# Reading a nanobody interface on a LysR family regulator

The target is a LysR family transcriptional regulator from Lactobacillus, and the sequence here may cover only one domain. The site is mostly helical, with a short stretch of loop, and the binder is a 117-residue nanobody.

Target: MNFKQLNYFLVVAEEGQITSAAKRLFVGQPALSYQLKQLEEELGAKLFIRQPYGIELTEAGKKLRDYAGQILTLAKNVQTEITELDRGDSFCGHDRHGRRGSGQSQRDRDQ

Starting nanobody: QVQLQESGGGLVQPGGSLRLSCAASGSISDGYRMGWYRQAPGKQREPVAISLVLLEPGYAEPVKGRFTISRDNAQNKVYLQMNSLKPEDTAVYYCWLYDILRHPLSWGQGTQVTVSS

The predicted pose of the binder on its target:
């Protein structure tokens, strides 16, 4: 299970059709179908019910939709927070923290 | 609810460049899927670019290598850099965003891009 498969799964779930999802993602429909099949095989469950009018989520697909959104959000947030620490985004907080850090005698007295 | 406002359109000569901006009224999460659509006169709206979470962006074949989608969470904006513009790029450009947590798809009002001599 990887971020490509989760992104592709969510777009397919939103579009309700593999053809329109492939267009929105700018990928070939065979490549999209392959990634979704690999995801289903890894999870050991069908995620979609294929219908003449489009596709619907199975119960497993509905669960994955809910978790996939949370997984992608958390992964991106972690990446962003680490990147911002590396850039010194705490500039104002570091200056105040440095002064408050020397005030450690207050916290040490309480402990 | 996020509201979207596109800007940066205008009249430009073939081969010119424009940078479209899309300002969001609410905070843009890092997890949002975002993109641009365009609608030329007498044609249906078509996808132009998509920004995915932790994955390289996707582009329509006619714009690959010329257009670049990006975003700036600090400014709460999404951008479309359009280089080497052609008359066939003439359209109203719309930004869109889809919340990873299944909020309704949001659309902007659009900005006109006209490429002509």
């Amino acid at each position: 299970m990887n971020f490509k498969q989760l992104n592709y799964f969510l777009v397919v779930a939103e579009e309700g059709q593999i053809t329109s999802a492939a267009k929105r993602l700018f990928v070939g429909q065979p490549a999209l179908s392959y990634q979704l099949k690999q995801l289903e095989e890894e999870l050991g469950a069908k995620l979609f019910i294929r219908q003449p009018y489009g596709i619907e989520l199975t119960e497993a697909g509905k669960k994955l939709r809910d978790y996939a959104g949370q997984i992608l959000t958390l992964a991106k947030n972690v990446q962003t927070e680490i990147t911002e620490l590396d850039r010194g985004d705490s500039f104002c907080g570091h200056d105040r923290h440095g002064r408050r850090g020397s005030g450690q005698s207050q916290r040490d007295r309480d402990q | 609810q996020v509201q979207l406002q596109e800007s940066g359109g205008g009249l430009v000569q073939p081969g010119g460049s424009l940078r479209l901006s899309c300002a969001a009224s609410g905070s843009i999460s890092d997890g949002y899927r975002m993109g641009w659509y365009r609608q030329a006169p007498g044609k249906q709206r078509e996808p132009v670019a998509i920004s995915l979470v932790l994955l390289e962006p996707g582009y329509a074949e006619p714009v690959k290598g010329r257009f670049t989608i990006s975003r700036d969470n600090a400014q709460n904006k999404v951008y479309l850099q359009m280089n080497s513009l052609k008359p066939e790029d003439t359209a109203v450009y719309y930004c869109w965003l889809y919340d990873i947590l299944r909020h309704p798809l949001s659309w902007g009002q659009g900005t006109q891009v006209t490429v002509s001599s």

Numbering runs sequentially along each chain, with no antibody scheme. All structures are models, and every verdict on binding is a prediction drawn from them rather than a measurement. Each mutant is built on and compared with the best design so far, and its replacements carry forward only where I say so.

## 1. D30→M, L52→I and L54→Q

The thing to know about D30→M, L52→I and L54→Q together is that they greatly weaken the predicted interaction. Beforehand, D30 in CDR1 rests on target K76, while in CDR2, L52 meets target N7 and L25, and L54 meets target F3, A75, K76 and Q79. The mutant has no reliable pose, so I can't single out a culprit.

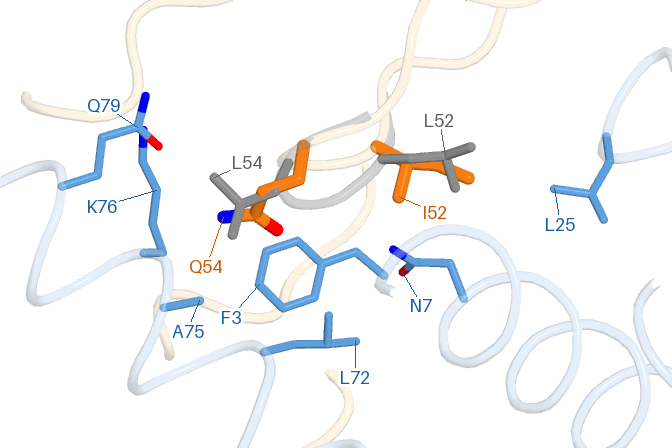
L54→Q and L52→I near target F3, N7, L25 and K76, with old side chains gray, new ones orange and target residues blue. In every panel, a dashed line is a polar contact in that particular model; a bond that most other predictions lack is treated as absent in the text.

## 2. D30→S, R33→I and L101→A

D30→S, R33→I and L101→A may make the binder more potent, by the prediction. S30 trades packing on target K76 for a hydrogen bond to N77. I33, also in CDR1, gives up arginine's salt bridge to target E14 and packing on L10, and only grazes N7 and V11. Position 101 in CDR3 has no lasting contact either way, though binder H103 now reaches target R65. The credit is shared, and all three carry forward.

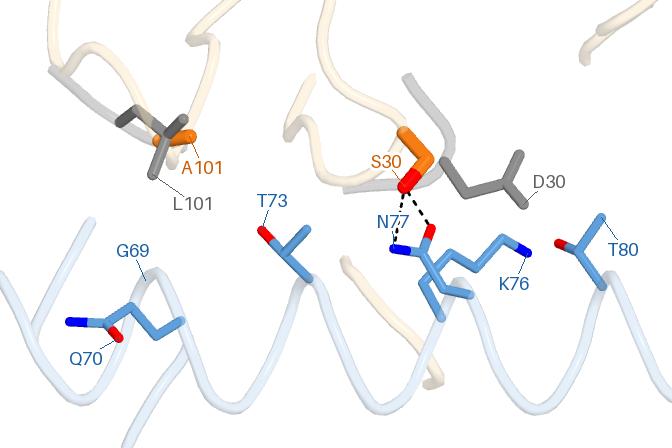
D30→S and L101→A near target G69, T73, K76 and N77.

## 3. L54→H, Y59→R and Y98→F

L54→H, Y59→R and Y98→F are likely very detrimental to modeled binding. Originally, L54 fills its patch by target F3 and A75, Y59 in CDR2 brushes target F26, and Y98 in CDR3 lies on target L10 and E14. No dependable pose emerges. Polar histidine may suit the leucine's spot poorly, but this mutant doesn't isolate it.

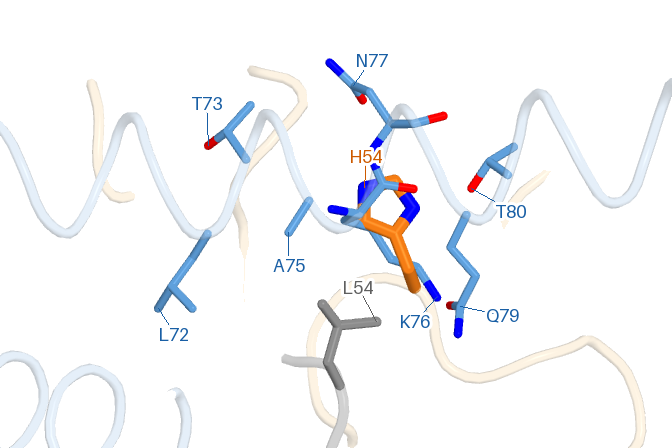
L54→H laid onto the earlier pose, near target A75, K76 and Q79.

## 4. G58→Y

Introducing G58→Y is expected to lower binding sharply. This CDR2 glycine hardly reaches target F26, and with tyrosine the model finds no convincing pose. My guess is that the rigid ring is too bulky beside the target's loop.

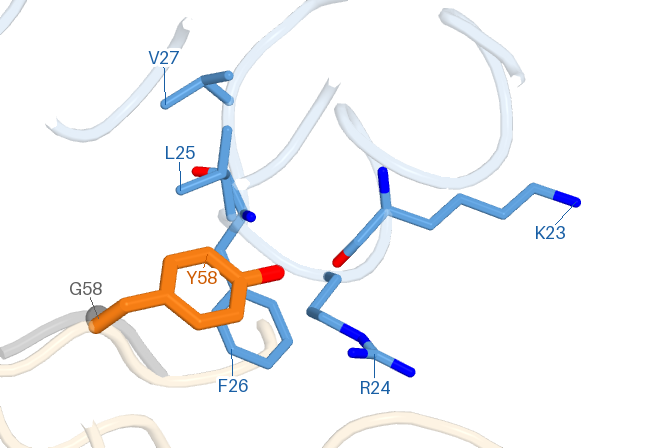
G58→Y laid onto the earlier pose, near target L25, F26 and V27.

## 5. I50→E

The I50→E mutant's predicted affinity sinks far below the best design so far. I50 in CDR2 covers target R24, L25 and F26. Glutamate forms a salt bridge with R24 but abandons the other two, and framework Y37 on the binder loses its hold on R24. The ion pair apparently can't repay the lost hydrophobic packing.

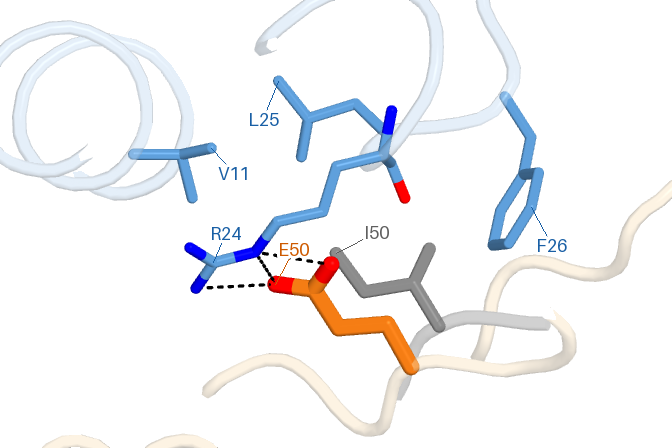
I50→E near target V11, R24, L25 and F26.

## 6. G58→N

A note on G58→N: it improves predicted affinity. Where glycine only skims target F26, asparagine packs against it and hydrogen-bonds to the backbone of target L25. A modest polar side chain seems to fill the space without tyrosine's bulk. N58 carries forward.

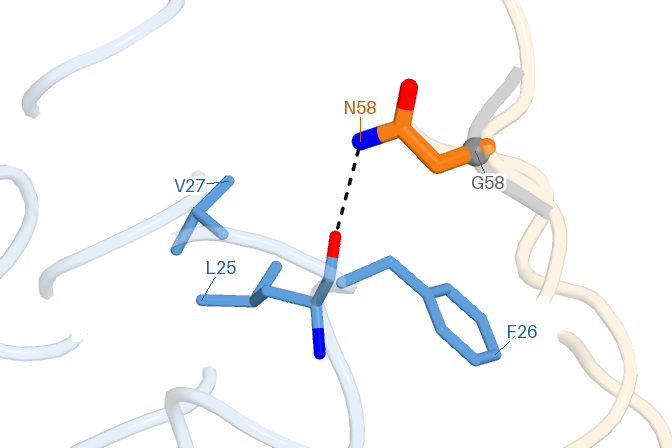
G58→N near target L25, F26 and V27.

## 7. I50→T

What matters about I50→T is that it weakens the modeled interaction. Threonine keeps target F26 and hydrogen-bonds to the backbone of R24, but loses isoleucine's packing on R24 and L25. Again, a polar contact looks like a poor trade for nonpolar surface here.

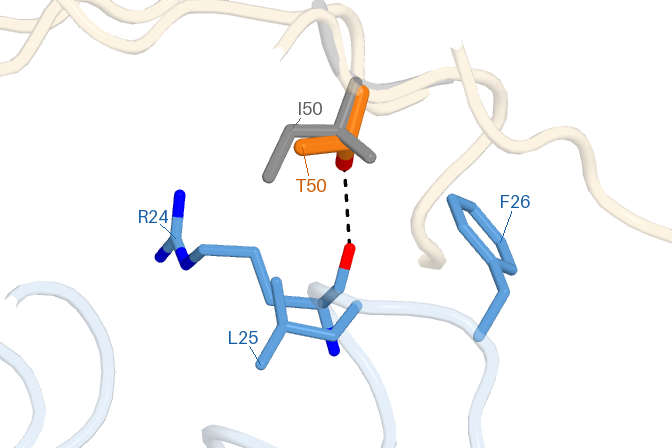
I50→T near target R24, L25 and F26.

## 8. L54→I

L54→I may leave the binder about as potent as the best design so far, going by the model. Both isomers touch target F3, A75, K76 and Q79, which suggests this patch accepts either branching pattern. L54 stays.

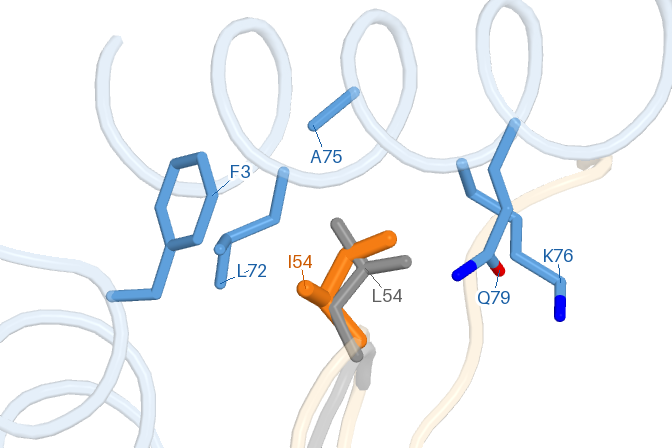
L54→I near target F3, A75, K76 and Q79.

## 9. I100→A

I100→A is likely beneficial for predicted binding. In CDR3, isoleucine contacts target L10, G69 and L72, whereas alanine keeps only L10, and binder H103 leaves target R65. In exchange, binder S29 packs on and hydrogen-bonds to target T73, and S30 bonds to that residue's backbone. I infer that trimming CDR3 lets CDR1 settle onto the helix. A100 carries forward.

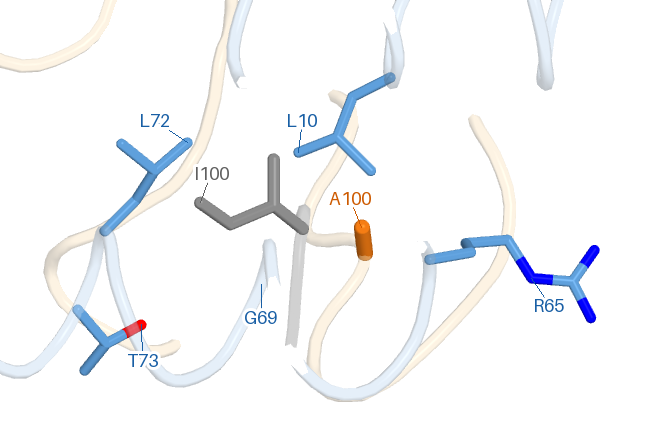
I100→A near target L10, G69, L72 and T73.

## 10. Y98→F

Introducing Y98→F should leave modeled binding essentially intact. The ring still lies on target L10 and E14 and adds V11, while binder Y37 loses its hydrogen bond to target R24. The hydroxyl at 98 looks dispensable, but with no gain, Y98 stays.

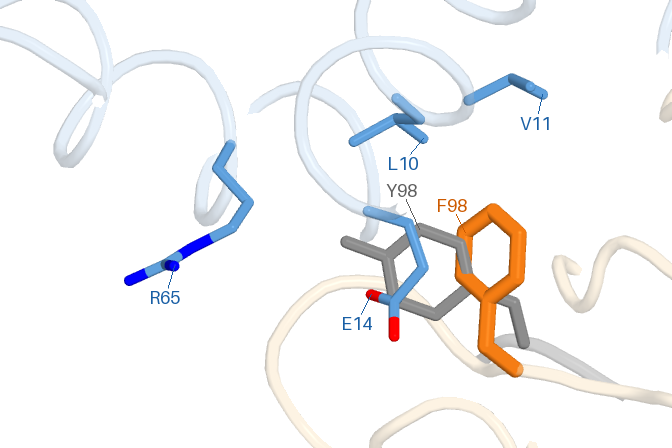
Y98→F near target L10, V11 and E14.

## 11. Y98→N

The Y98→N mutant's computed affinity probably falls below the best design so far. Asparagine leaves target L10 and only skims E14 and R24. Given the phenylalanine result, the ring's broad surface seems to be what counts.

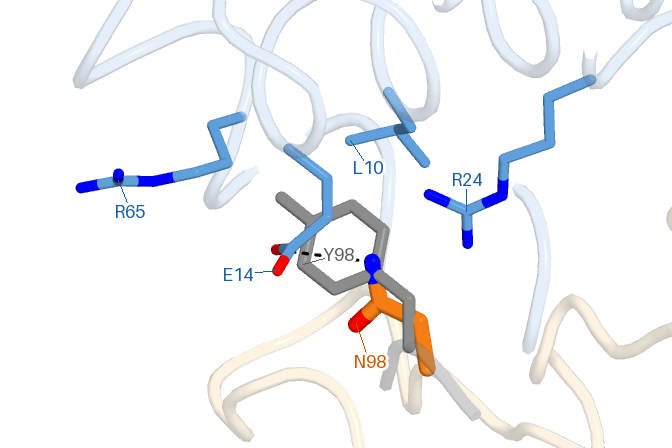
Y98→N near target L10, E14 and R24.

## 12. L52→N, N58→D and Y59→D

A note on L52→N, N58→D and Y59→D: together they severely weaken predicted affinity. Beforehand, L52 sits on target N7 and L25, N58 engages L25 and F26, and Y59 brushes F26. No trustworthy pose remains. Losing a hydrophobe and putting adjacent negative charges by a nonpolar patch could both contribute.

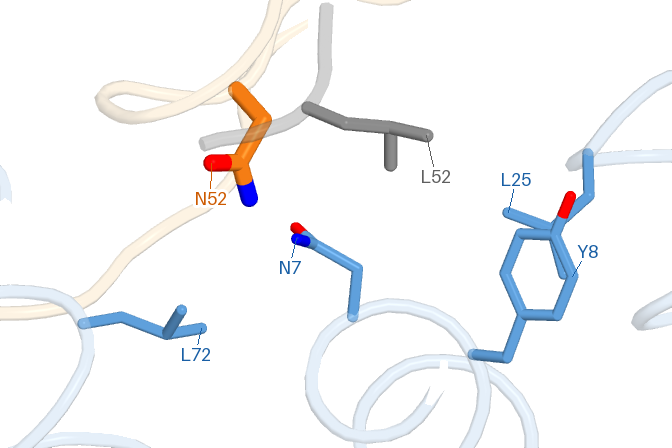
L52→N laid onto the earlier pose, near target N7, Y8 and L25.

## 13. N58→K

The point about N58→K is that it leaves the predicted interaction about the same. Lysine gives up the hydrogen bond to target L25 but keeps F26 and adds V27, so its flexible chain may compensate by packing. N58 stays.

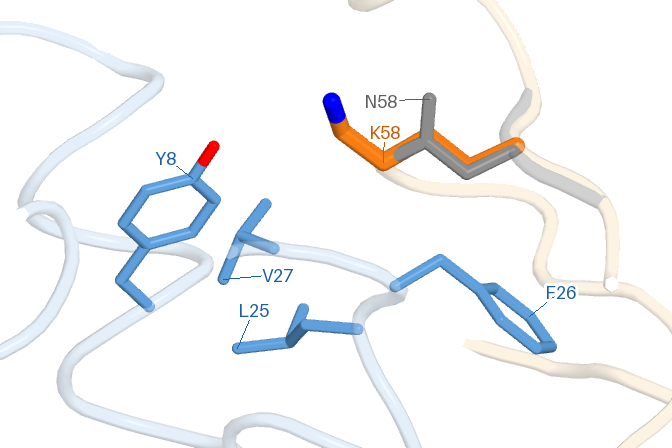
N58→K near target L25, F26 and V27.

## 14. G31→H, L55→M and L105→T

G31→H, L55→M and L105→T may render the binder far less potent in the model. M55 in CDR2 retains target K4 and N7. T105 in CDR3 keeps its backbone bond to target E14 and swaps packing there for further hydrogen bonding. In CDR1, H31 loses glycine's light touch on target L72 and T73, and binder S29 and S30 let go of T73. Histidine may be displacing that loop, though it isn't tested alone.

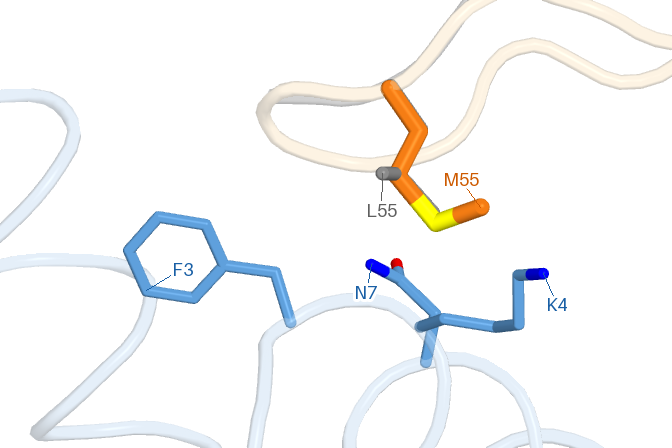
L55→M near target F3, K4 and N7.

## 15. N58→Q

N58→Q is likely neutral for predicted binding. Glutamine loses the bond to target L25 and still packs on F26. Since asparagine, lysine and glutamine all share that packing, it may matter more than the hydrogen bond. N58 stays.

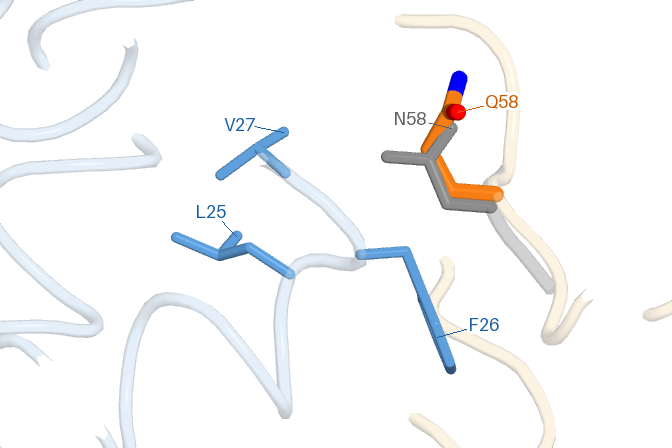
N58→Q near target L25, F26 and V27.

## 16. I50→E

Introducing I50→E, now alongside N58 and A100, is expected to lower binding greatly. Once more, a salt bridge to target R24 comes at the cost of L25 and F26. Binder G31 gains a backbone bond to target T73, but binder I33 leaves target N7 and binder L105 loses its backbone bond to target E14. The penalty appears in both backgrounds, pointing to glutamate itself.

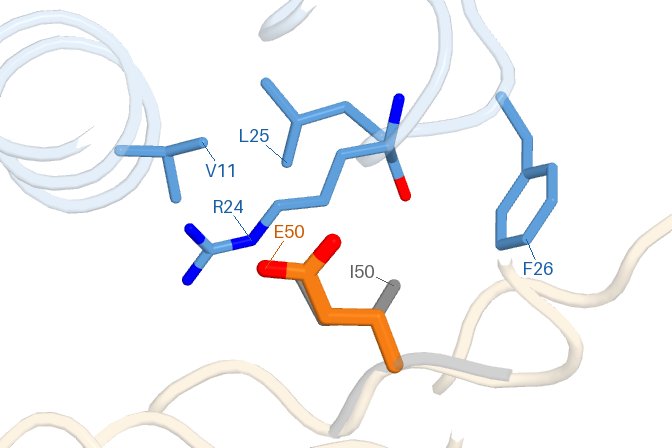
I50→E near target R24, L25 and F26.

## 17. L52→I

The L52→I mutant's predicted affinity probably drops below the best design so far. Isoleucine keeps target N7 but misses L25, and binder L55 slips off N7. Branching closer to the backbone apparently matters here, unlike at binder position 54.

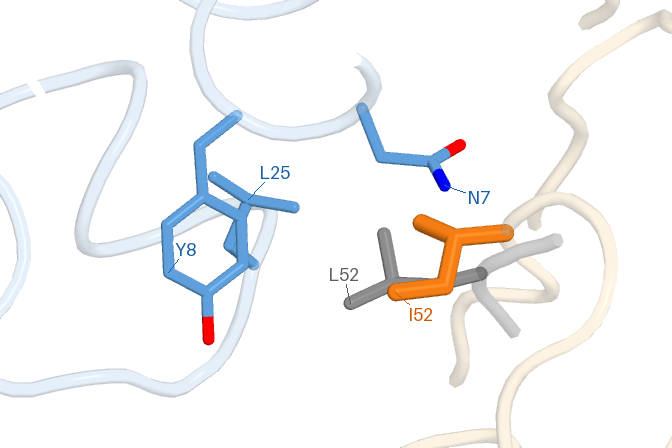
L52→I near target N7, Y8 and L25.

## 18. S30→D, N58→G and Y59→N

A note on S30→D, N58→G and Y59→N: they weaken computed affinity. D30 keeps target K76 but loses serine's bonds to T73 and N77. G58 gives up the bond to target L25 and only grazes F26, as position 59 does before and after. Binder L105 also loses its backbone bond to target E14. Undoing earlier replacements plausibly explains the drop, though the shares are unknown.

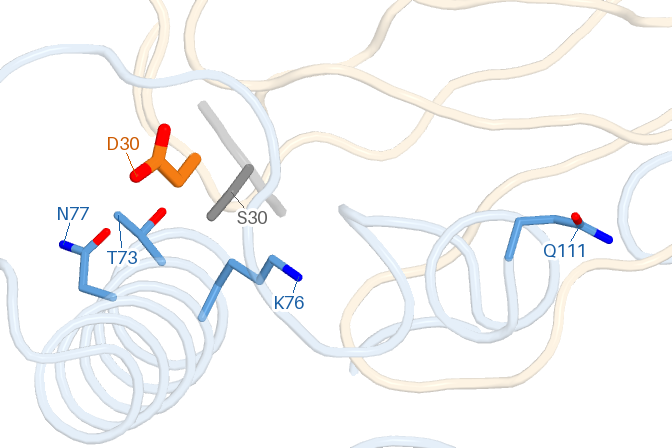
S30→D near target T73, K76 and N77.

## 19. L105→I

The thing to know about L105→I is that it leaves the modeled interaction roughly unchanged. Isoleucine still packs on target E14 but lacks the backbone hydrogen bond, which therefore seems nonessential. L105 stays.

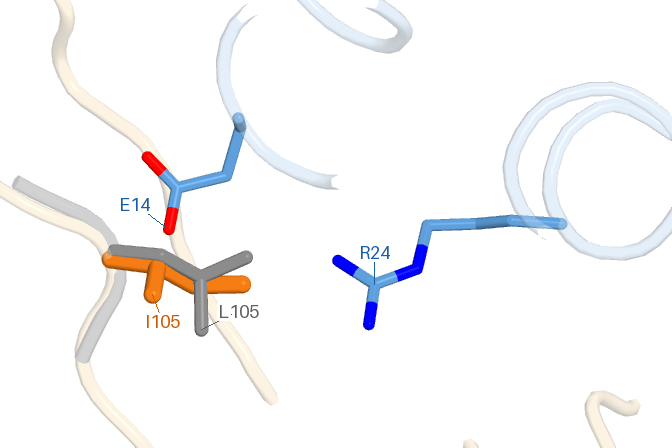
L105→I near target E14 and R24.

## What this target wants

The best design overall is mutant 9, carrying D30→S, R33→I, G58→N, I100→A and L101→A. It is predicted to bind far better than the start, with a confidently modeled interface.

Final nanobody: QVQLQESGGGLVQPGGSLRLSCAASGSISSGYIMGWYRQAPGKQREPVAISLVLLEPNYAEPVKGRFTISRDNAQNKVYLQMNSLKPEDTAVYYCWLYDAARHPLSWGQGTQVTVSS

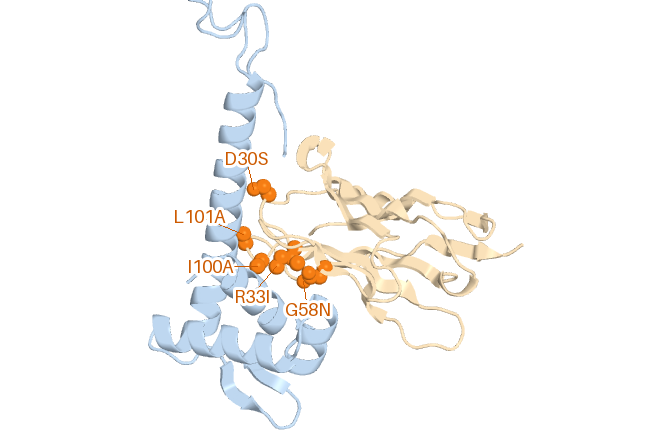
The whole final complex, with the target pale blue, the binder pale orange and side chains that differ from the start as orange spheres.

The predictions favor nonpolar cover for target R24, L25 and F26, with isoleucine at binder position 50 and leucine at 52. Framework residues Y37, P47, A60 and W107, plus W96 in CDR3, surround the same patch. At binder position 58, they favor asparagine, glutamine or lysine reaching target F26.

Along the helices, they favor leucine or isoleucine at binder positions 54 and 105, and an aromatic ring at 98 over target L10 and E14. Alanine is favored at 100, apparently letting binder S29 and S30 hydrogen-bond along target T73 and N77, although S30, I33 and A101 earn their place only as a group.

The predictions argue against glutamate or threonine at binder position 50, isoleucine at 52, tyrosine at 58 and asparagine at 98. Above all, avoid buying a salt bridge or hydrogen bond with the packing on target L25 and F26.